One aspartate stands out on the target, the cell division protein FtsK from Bacillales, a motor protein that moves DNA during bacterial cell division. It sits on an exposed helix, and the starting antibody meets it with four residues in a row from a single loop, one of them a lysine whose positive charge suits the acidic surroundings. Elsewhere on the site the charge flips, and several arginines call for acidic partners. The complexes shown here are modelled and the binding effects, however plausible, are only predictions, not measurements.

Target sequence: MKQEPAHHSSDELLEEVSYFVVHQGSASTSMIQRRYHIGYNRAARLMDMLEERGIVSEAVGTKPRHVLVSEESLEEIYGA

Starting design, VH and VL: VH: EVQLVESGGGLVQPGGSLRLSCAASGFTFSIFVMHWVRQAPGKGLEWVSAITGIKKQTYYADSVKGRFTISRDNSKNTLYLQMNSLRAEDTAVYYCARGNYGDPSSDDYGTVWGQGTLVTVSS VL: DIQMTQSPSSLSASVGDRVTITCQASQDIDDFLNWYQQKPGKAPKLLIYDASNLQTGVPSRFSGSGSGTDFTFTISSLQPEDIATYYCQQDDELPLTFGQGTKVEIK

The two are predicted to dock like this:
């Protein structure tokens, strides 16, 4: 059973970033940083959230993450 | 108020070990990337290590890889640095830091540093 | 690793002077560059993030500019309380790296 993230830890970019990485087919902190003009710390936290939700694979050093879900799955996760 | 308080520094001989602690309060510790940064006497800042909040993924500077271990206990709001095989060049003030979030509209905005703890490695 | 080269290593200026510090990255870091102030015996304090954004509560006399590899930090009118060492720091990739610092003094 996957843990849900803490309610207060949500990031307003999380949904948008989820669609972005799924569309790109891979994810890295550098991709997120450059796309949204955010620093390493926020990008790394977003990556942690994506991994916790099963959207991206576990870390292997600093290599790009694999995307584990489809856009359809994201619509189920975020609704509407 | 957000606070970070380091402890565990001291005098140790080369080849020895120390464990540093950083007690966090005033924020949701478990979600933040945490860092150790050190500063040798009279020198500049050097990043040492980072650990992510949720998945606890760890990263190290090459100068400490294999000798230092960063960890955290999210239930105790505490960050740790286990330092083994210490060398004279590890002598520094060690700071724990919560990195800059970079969004002024967020409660998580800004960088927070502890006041540091001194580690002296000397024979 | 990304090397950060600051210039100058130290400077002396009078109260009211414009002070300029430069920072050069060994590779393109976009705008992922922060500026810190450190006073003796204190932890560093963030002044500028993402090359040009002023941290909340930081006086407007501090500013930053640049992108890519070349960055500039400016104090428009130096004040006595600005005596400190200033560091640039990239957060484009790990390991995070700092410039060597610039010591600013009042003459």
């Amino acid at each position: 059973m996957k843990q849900e993230p803490a309610h207060h830890s949500s990031d307003e970019l999380l949904e948008e970033v989820s669609y972005f990485v799924v569309h790109q087919g891979s994810a890295s902190t550098s991709m997120i940083q450059r796309r949204y003009h955010i620093g390493y710390n926020r990008a790394a936290r977003l990556m942690d959230m994506l991994e916790e939700r099963g959207i991206v694979s576990e870390a292997v050093g600093t290599k790009p993450r694999h995307v584990l879900v489809s856009e359809e799955s994201l619509e189920e996760i975020y609704g509407a | 108020e957000v606070q970070l308080v380091e402890s565990g520094g001291g005098l140790v001989q080369p080849g020895g070990s120390l464990r540093l602690s950083c007690a966090a309060s005033g924020f949701t510790f478990s979600i933040f990337v945490m860092h150790w940064v050190r500063q040798a006497p009279g020198k500049g800042l050097e990043w040492v290590s980072a650990i992510t909040g949720i998945k606890k993924q760890t990263y190290y500077a090459d100068s400490v890889k294999g000798r230092f271990t960063i960890s955290r206990d999210n239930s105790k709001n505490t960050l740790y640095l286990q330092m083994n095989s210490l060398r004279a060049e590890d002598t520094a003030v060690y700071y724990c830091a919560r990195g800059n979030y970079g969004d002024p509209s967020s409660d998580d905005y800004g960088t927070v540093w502890g006041q540091g703890t001194l580690v002296t490695v000397s024979s | 690793d990304i090397q950060m080269t600051q210039s100058p290593s130290s400077l002396s200026a009078s109260v009211g002077d414009r002070v300029t510090i430069t920072c050069q990255a060994s590779q393109d870091i976009d705008d992922f560059l922060n500026w810190y102030q450190q006073k003796p015996g204190k932890a560093p304090k963030l002044l500028i993030y993402d090359a040009s954004n002023l941290q909340t509560g930081v006086p407007s006399r501090f500013s930053g500019s640049g992108s890519g590899t070349d960055f500039t930090f400016t104090i428009s009118s130096l004040q006595p309380e600005d005596i400190a060492t200033y560091y640039c720091q990239q957060d484009d990739e790990l390991p995070l790296t700092f410039g060597q610092g610039t010591k600013v003094e009042i003459k």

Residues are numbered sequentially along each chain. The aspartate is target D48, and the VH residues around it are T52, G53, I54 and K55 of CDR-H2. Nearby, VH Y101 and D108 of CDR-H3 meet target R45, and VH H35 hydrogen-bonds to target N41. On the other side, VL F32 lies across target Q33, R34, H37 and I38, VL D92 forms a salt bridge with target R34, and VL D91 and L94 reach target Y40. This starting design is the first best design so far.

The opening candidate combines VH K55F with VL D92L. Together they are predicted to be neutral, so the best design so far stays as it was. In CDR-H2, K55 makes a backbone hydrogen bond to target D48 and lies against D48 and E51. F55 loses that bond but spreads over D48, E51 and E52. In CDR-L3, L92 gives up the salt bridge with target R34, contacts S30 and R34 instead, and gains a backbone hydrogen bond to Q33, while VL D30 takes up a salt bridge with R34. Gains and losses may roughly cancel, but the pair does not show what each substitution contributes.

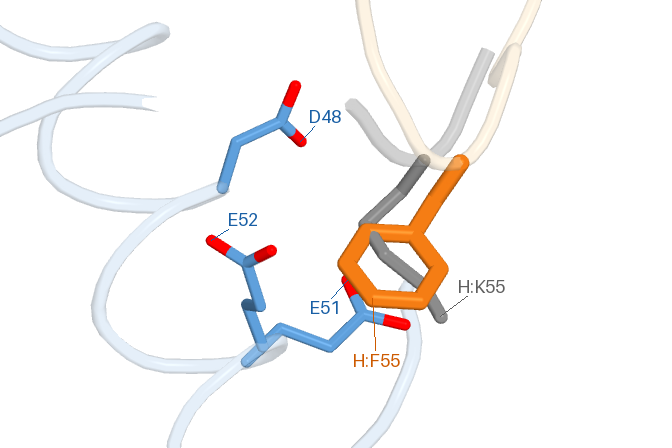
VH K55F beside target D48, E51 and E52, with the old side chain in gray, the new one in orange and the target's residues in blue. Throughout, dashed lines are the polar contacts of just the one model drawn; only those that persist from model to model count as bonds in the text.

The next candidate pairs VH K55F with VL I29V. It is predicted to be deleterious, and neither substitution is kept. F55 again trades the backbone hydrogen bond to target D48 for broader contact with D48, E51 and E52. In CDR-L1, I29 has only slight contact with target R34, and V29 is no different. VL D91 also loses its contacts with target Y40. An uncharged ring is probably a poor replacement for lysine among acidic residues, though the pairing leaves the cause open.

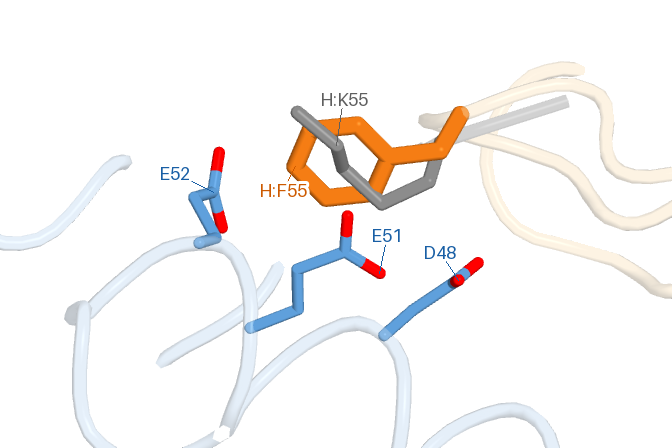
VH K55F beside target D48, E51 and E52.

VL F32M is a single substitution in CDR-L1. It is predicted to be deleterious, and F32 stays. The phenylalanine covers target Q33, R34, H37 and I38, whereas M32 keeps contact only with Q33. The modelled pose also shifts, and contacts are lost at a distance: the backbone hydrogen bond from VH G53 to target D48, and the contacts of VL D91 with Y40. A likely reason is that the slimmer, non-aromatic side chain cannot cover the same surface.

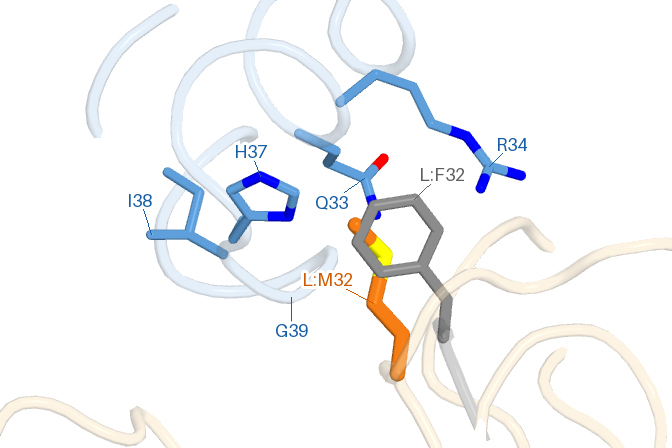
VL F32M beside target Q33, R34, H37, I38 and G39.

VH G53R puts a long, charged side chain where CDR-H2 has none. The substitution is predicted to be strongly deleterious and is not kept. G53 offers target D48 a backbone hydrogen bond. With R53 the model settles on no reliable arrangement, so there are no new contacts to interpret. Arginine's charge could in principle suit D48, so the likelier problem is bulk at a tightly packed point.

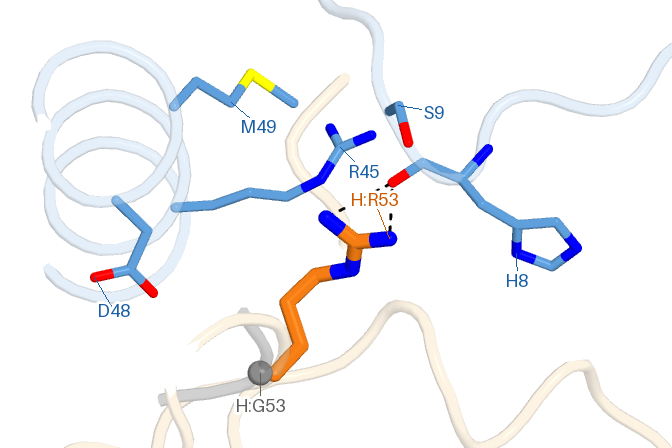
VH G53R beside target D48, R45, M49, H8 and S9.

VL D92L is now tried alone. It is predicted to be beneficial and is carried forward, so the best design so far has L92 in CDR-L3. D92 had a salt bridge with target R34; L92 instead lies against S30, Q33 and R34. VL D30 forms a salt bridge with R34, so the arginine keeps an acidic partner, and VH V33 gains contact with target N41. The backbone hydrogen bond from VH G53 to D48 is lost. The gain plausibly comes from adding nonpolar contact while R34's charge remains answered. Since the same substitution was neutral alongside K55F, that phenylalanine may have carried a cost.

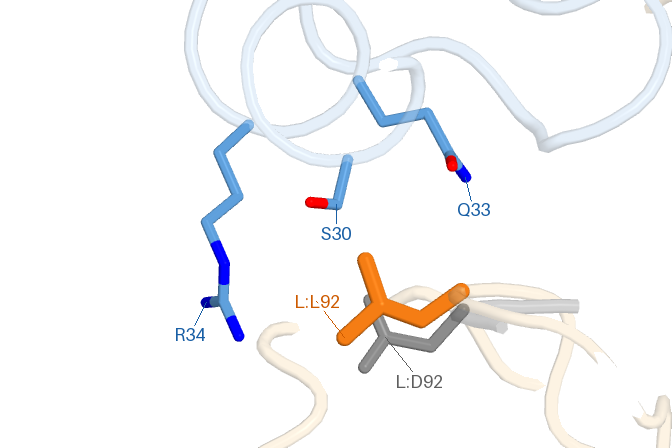
VL D92L beside target S30, Q33 and R34.

The next candidate joins VH Y59H to VL F32W. The pair is predicted to be strongly deleterious, and both original residues remain. In CDR-H2, Y59 rests against target G61 and T62; H59 loses both and has only slight contact with Y40. In CDR-L1, W32 keeps all four of F32's target neighbors and adds a hydrogen bond to the backbone of I38. However, VL D28 and D30 lose their bonds to target R34, and VL D91 loses its hydrogen bond to the backbone of Y40. The larger ring may disturb its acidic neighbors, but the loss of Y59 could matter as much.

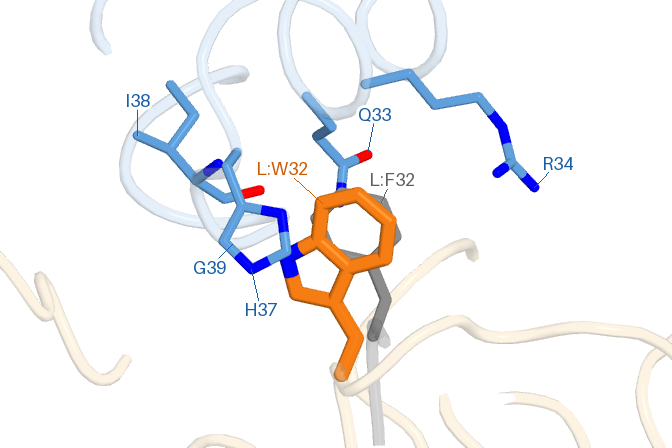
VL F32W beside target Q33, R34, H37, I38 and G39.

VH I54F and VL L92V are tried together. They are predicted to be strongly deleterious, and the best design so far keeps I54 and L92. I54 makes a backbone hydrogen bond to target D48 and lies against D48 and M49. F54 abandons all of this for H8 and E52. In CDR-L3, V92 touches only S30, where L92 also reached Q33 and R34. The bulkier side chain in VH and the shorter one in VL both seem to fit less well, and the candidate cannot rank the two losses.

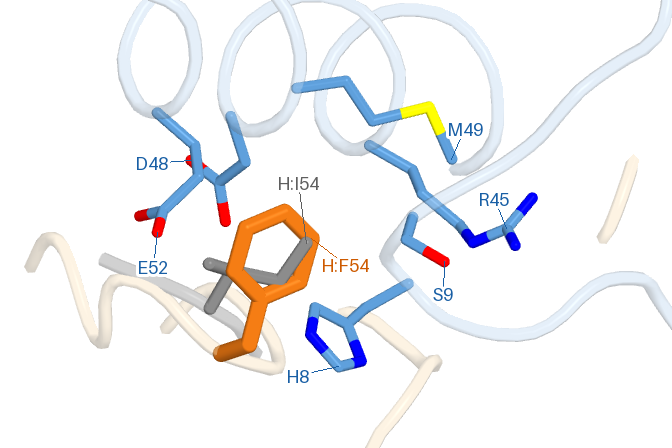
VH I54F beside target D48, M49, E52, R45, H8 and S9.

VH K55R keeps the positive charge in CDR-H2. It is predicted to be neutral, so K55 stays. R55 retains the backbone hydrogen bond to target D48 and the contacts with D48 and E51, then adds contact with E52 and salt bridges with both E51 and E52. These extra contacts look favorable, yet they bring no predicted gain, and the contacts do not explain why.

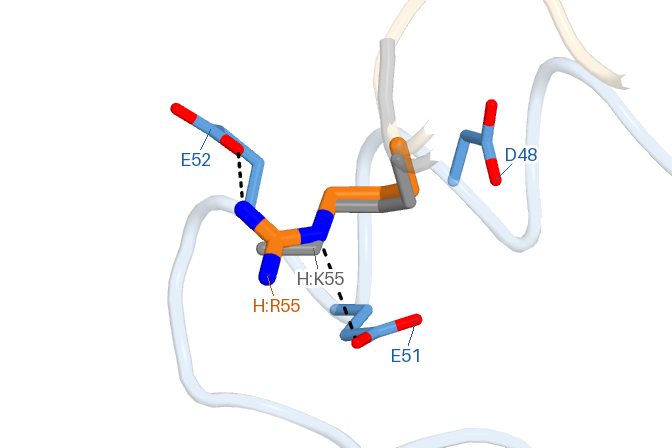
VH K55R beside target D48, E51 and E52.

VH K55Y places an aromatic residue at the same position, this time alone. It is predicted to be strongly deleterious and is not kept. Y55 lies against target D48, E51 and E52 but loses the backbone hydrogen bond to D48. Farther away, VH Y101 loses contact with target N41, and VL D91 loses its hydrogen bond to the backbone of Y40. Here, more contact does not make up for losing lysine's positive charge beside three acidic residues, which is the likeliest reason.

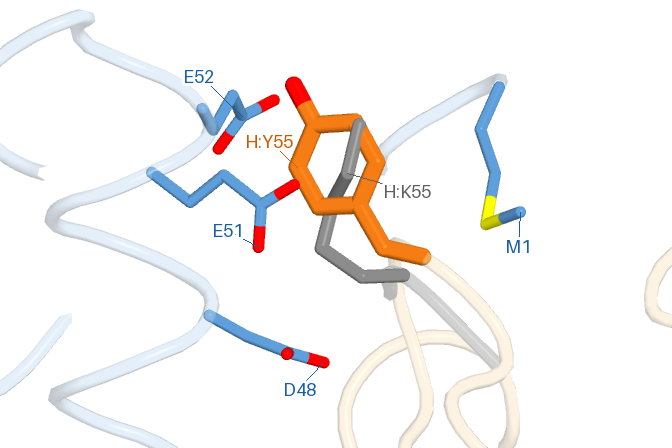
VH K55Y beside target D48, E51, E52 and M1.

The next candidate carries VH I54Q/Y101R. It is predicted to be deleterious, and neither substitution is carried forward. Q54 still touches target D48 but loses the backbone hydrogen bond and the contact with M49. In CDR-H3, Y101 lies against target N41, R42 and R45, while R101 sits close to R45 with the same charge. That repulsion is a reasonable explanation, though the polar residue at 54 may also contribute.

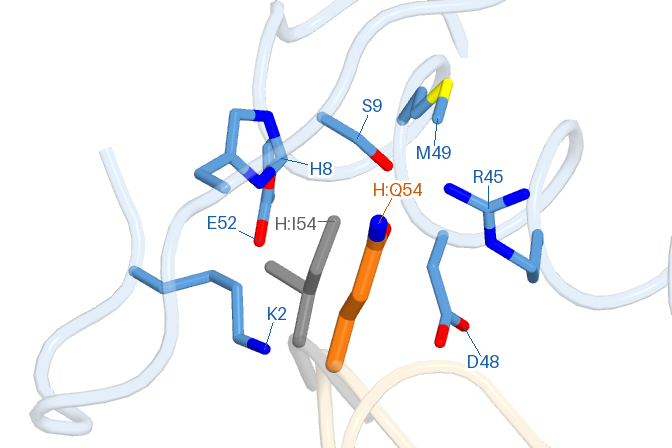
VH I54Q beside target D48, M49, E52, R45, K2, H8 and S9.

VH G99A/D103W changes two positions in CDR-H3. The pair is predicted to be deleterious, and the best design so far is unchanged. G99 has only slight contact with target N41, and A99 is the same. D103, which no longer holds a lasting contact in this design, becomes a tryptophan lying against target P5 and R42. Meanwhile VH H35 loses its hydrogen bond to N41, although the backbone of VH V33 gains one there. The contacts do not settle why the result is worse.

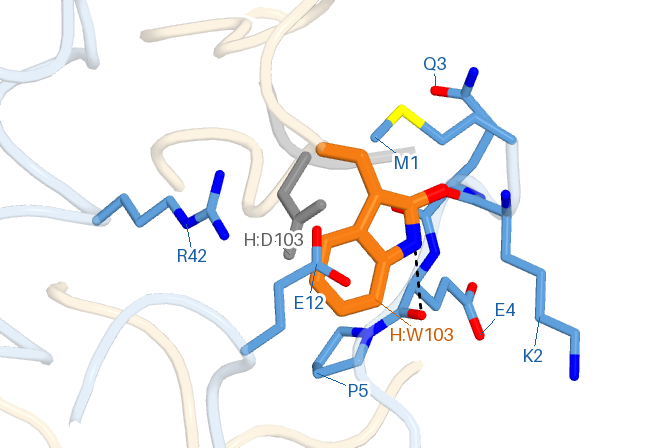
VH D103W beside target P5, R42, E12, M1, K2, Q3 and E4.

VH K55N and VL D91A are combined next. They are predicted to be deleterious, so K55 and D91 remain. N55 keeps the backbone hydrogen bond to target D48 and adds side-chain hydrogen bonds to that residue, but no longer reaches E51. In CDR-L3, A91 keeps the backbone hydrogen bond to Q33 but loses the side-chain bond to the backbone of Y40. VH Y101 also loses contact with N41 and R42. Lost polar contact at 91 and lost positive charge at 55 are both plausible causes, and nothing here separates them.

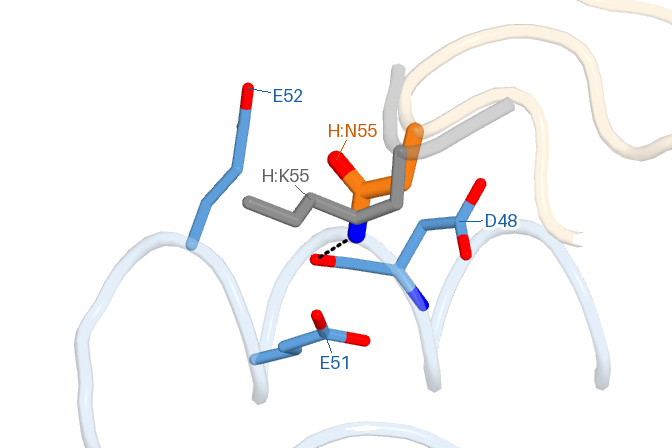
VH K55N beside target D48, E51 and E52.

VH I31D/F32Y changes two neighbors in CDR-H1. The pair is predicted to be beneficial, and both are carried forward. I31 lies against target H8 and R45. D31 instead forms a salt bridge with R45, adds a backbone hydrogen bond to it, and hydrogen-bonds to S9. Neither F32 nor Y32 has a lasting target contact. The improvement therefore probably owes most to an acidic residue facing an arginine, though D31 was not tested alone.

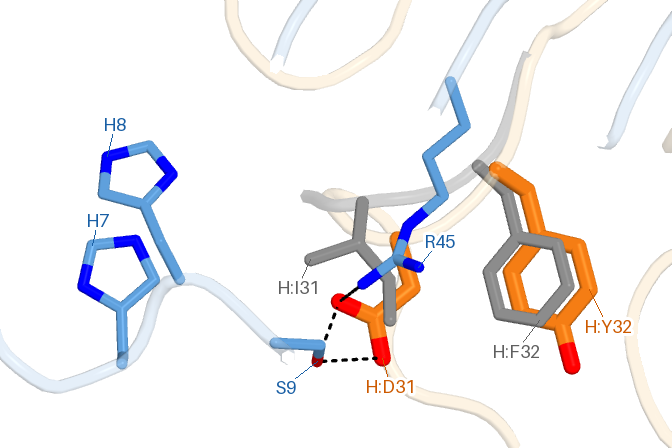
VH I31D and F32Y beside target R45, S9, H7 and H8.

VH G53D and VL L94M form the next candidate. It is predicted to be deleterious, and neither is kept. D53 gains a salt bridge with target R45 but also sits near D48, which has the same charge. VH D31 loses its hydrogen bond to S9, and VH T52 loses contact with D48. M94 lies against target Y40 just as L94 did. Repulsion from D48 may outweigh the attraction to R45, which D31 already engages.

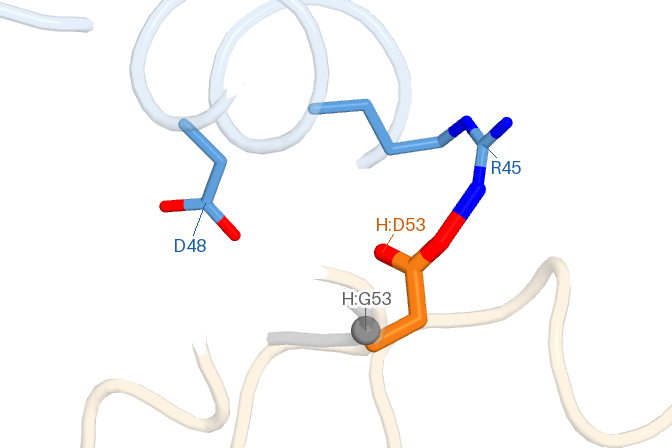
VH G53D beside target R45 and D48.

VH Q57H/P104D pairs a CDR-H2 position with one in CDR-H3. The candidate is predicted to be beneficial, and both substitutions are carried forward. Q57 touches only target A59; H57 keeps that contact and adds a hydrogen bond to E51 along with closer contact there. Neither P104 nor D104 has a lasting target contact. The polar partnership with E51 is the likelier source of the gain, although the two changes were not separated.

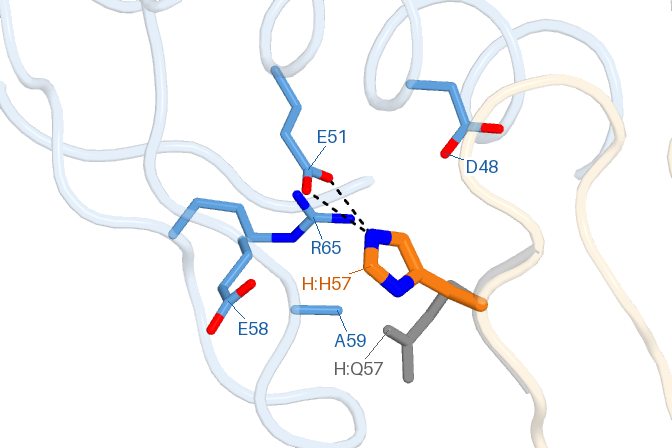
VH Q57H beside target E51, A59, D48, E58 and R65.

This is the overall best design, carrying VH I31D/F32Y/Q57H/P104D and VL D92L. Against the starting design, the changes together are predicted to be strongly beneficial.

Final design, VH and VL: VH: EVQLVESGGGLVQPGGSLRLSCAASGFTFSDYVMHWVRQAPGKGLEWVSAITGIKKHTYYADSVKGRFTISRDNSKNTLYLQMNSLRAEDTAVYYCARGNYGDDSSDDYGTVWGQGTLVTVSS VL: DIQMTQSPSSLSASVGDRVTITCQASQDIDDFLNWYQQKPGKAPKLLIYDASNLQTGVPSRFSGSGSGTDFTFTISSLQPEDIATYYCQQDLELPLTFGQGTKVEIK

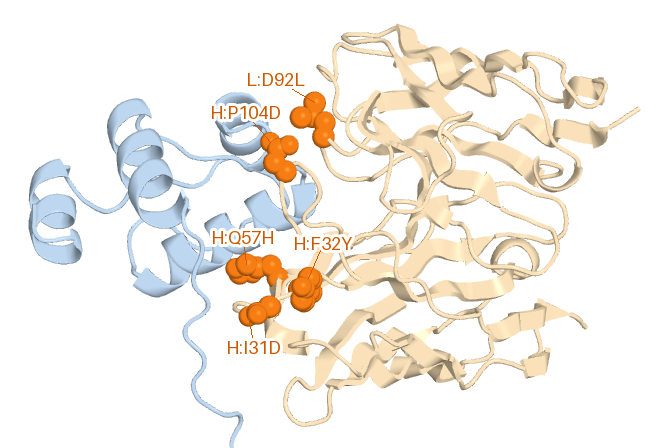
The whole final complex, with the target in pale blue, the binder in pale orange and the side chains that differ from the start as orange spheres.

What this target wants, as far as the predictions show, is a binder that matches its patches of charge without crowding them. Facing D48, E51 and E52, they favor a positive side chain at VH 55: lysine and arginine rank alike, tyrosine alone is much worse, and phenylalanine and asparagine never helped in combination. VH 57 appears to suit histidine beside E51. VH 53 is best left as glycine, since arginine fails alone and aspartate fared worse in a pair. Isoleucine at VH 54 also looks worth keeping, though both replacements were tested alongside other changes.

Around R45, the predictions favor an acidic residue at VH 31 and the original tyrosine at VH 101, and they caution against a positive charge there. On the VL side, position 32 wants a broad aromatic side chain: methionine is worse, and tryptophan remains unresolved. Leucine at VL 92 is the clearest single gain, with VL D30 answering the charge of R34. VL D91 and VH Y59 are sensible to keep, but their replacements were never tested alone. The broader lesson is that added contacts do not guarantee a predicted gain; they need to suit the local charge and leave neighboring contacts in place.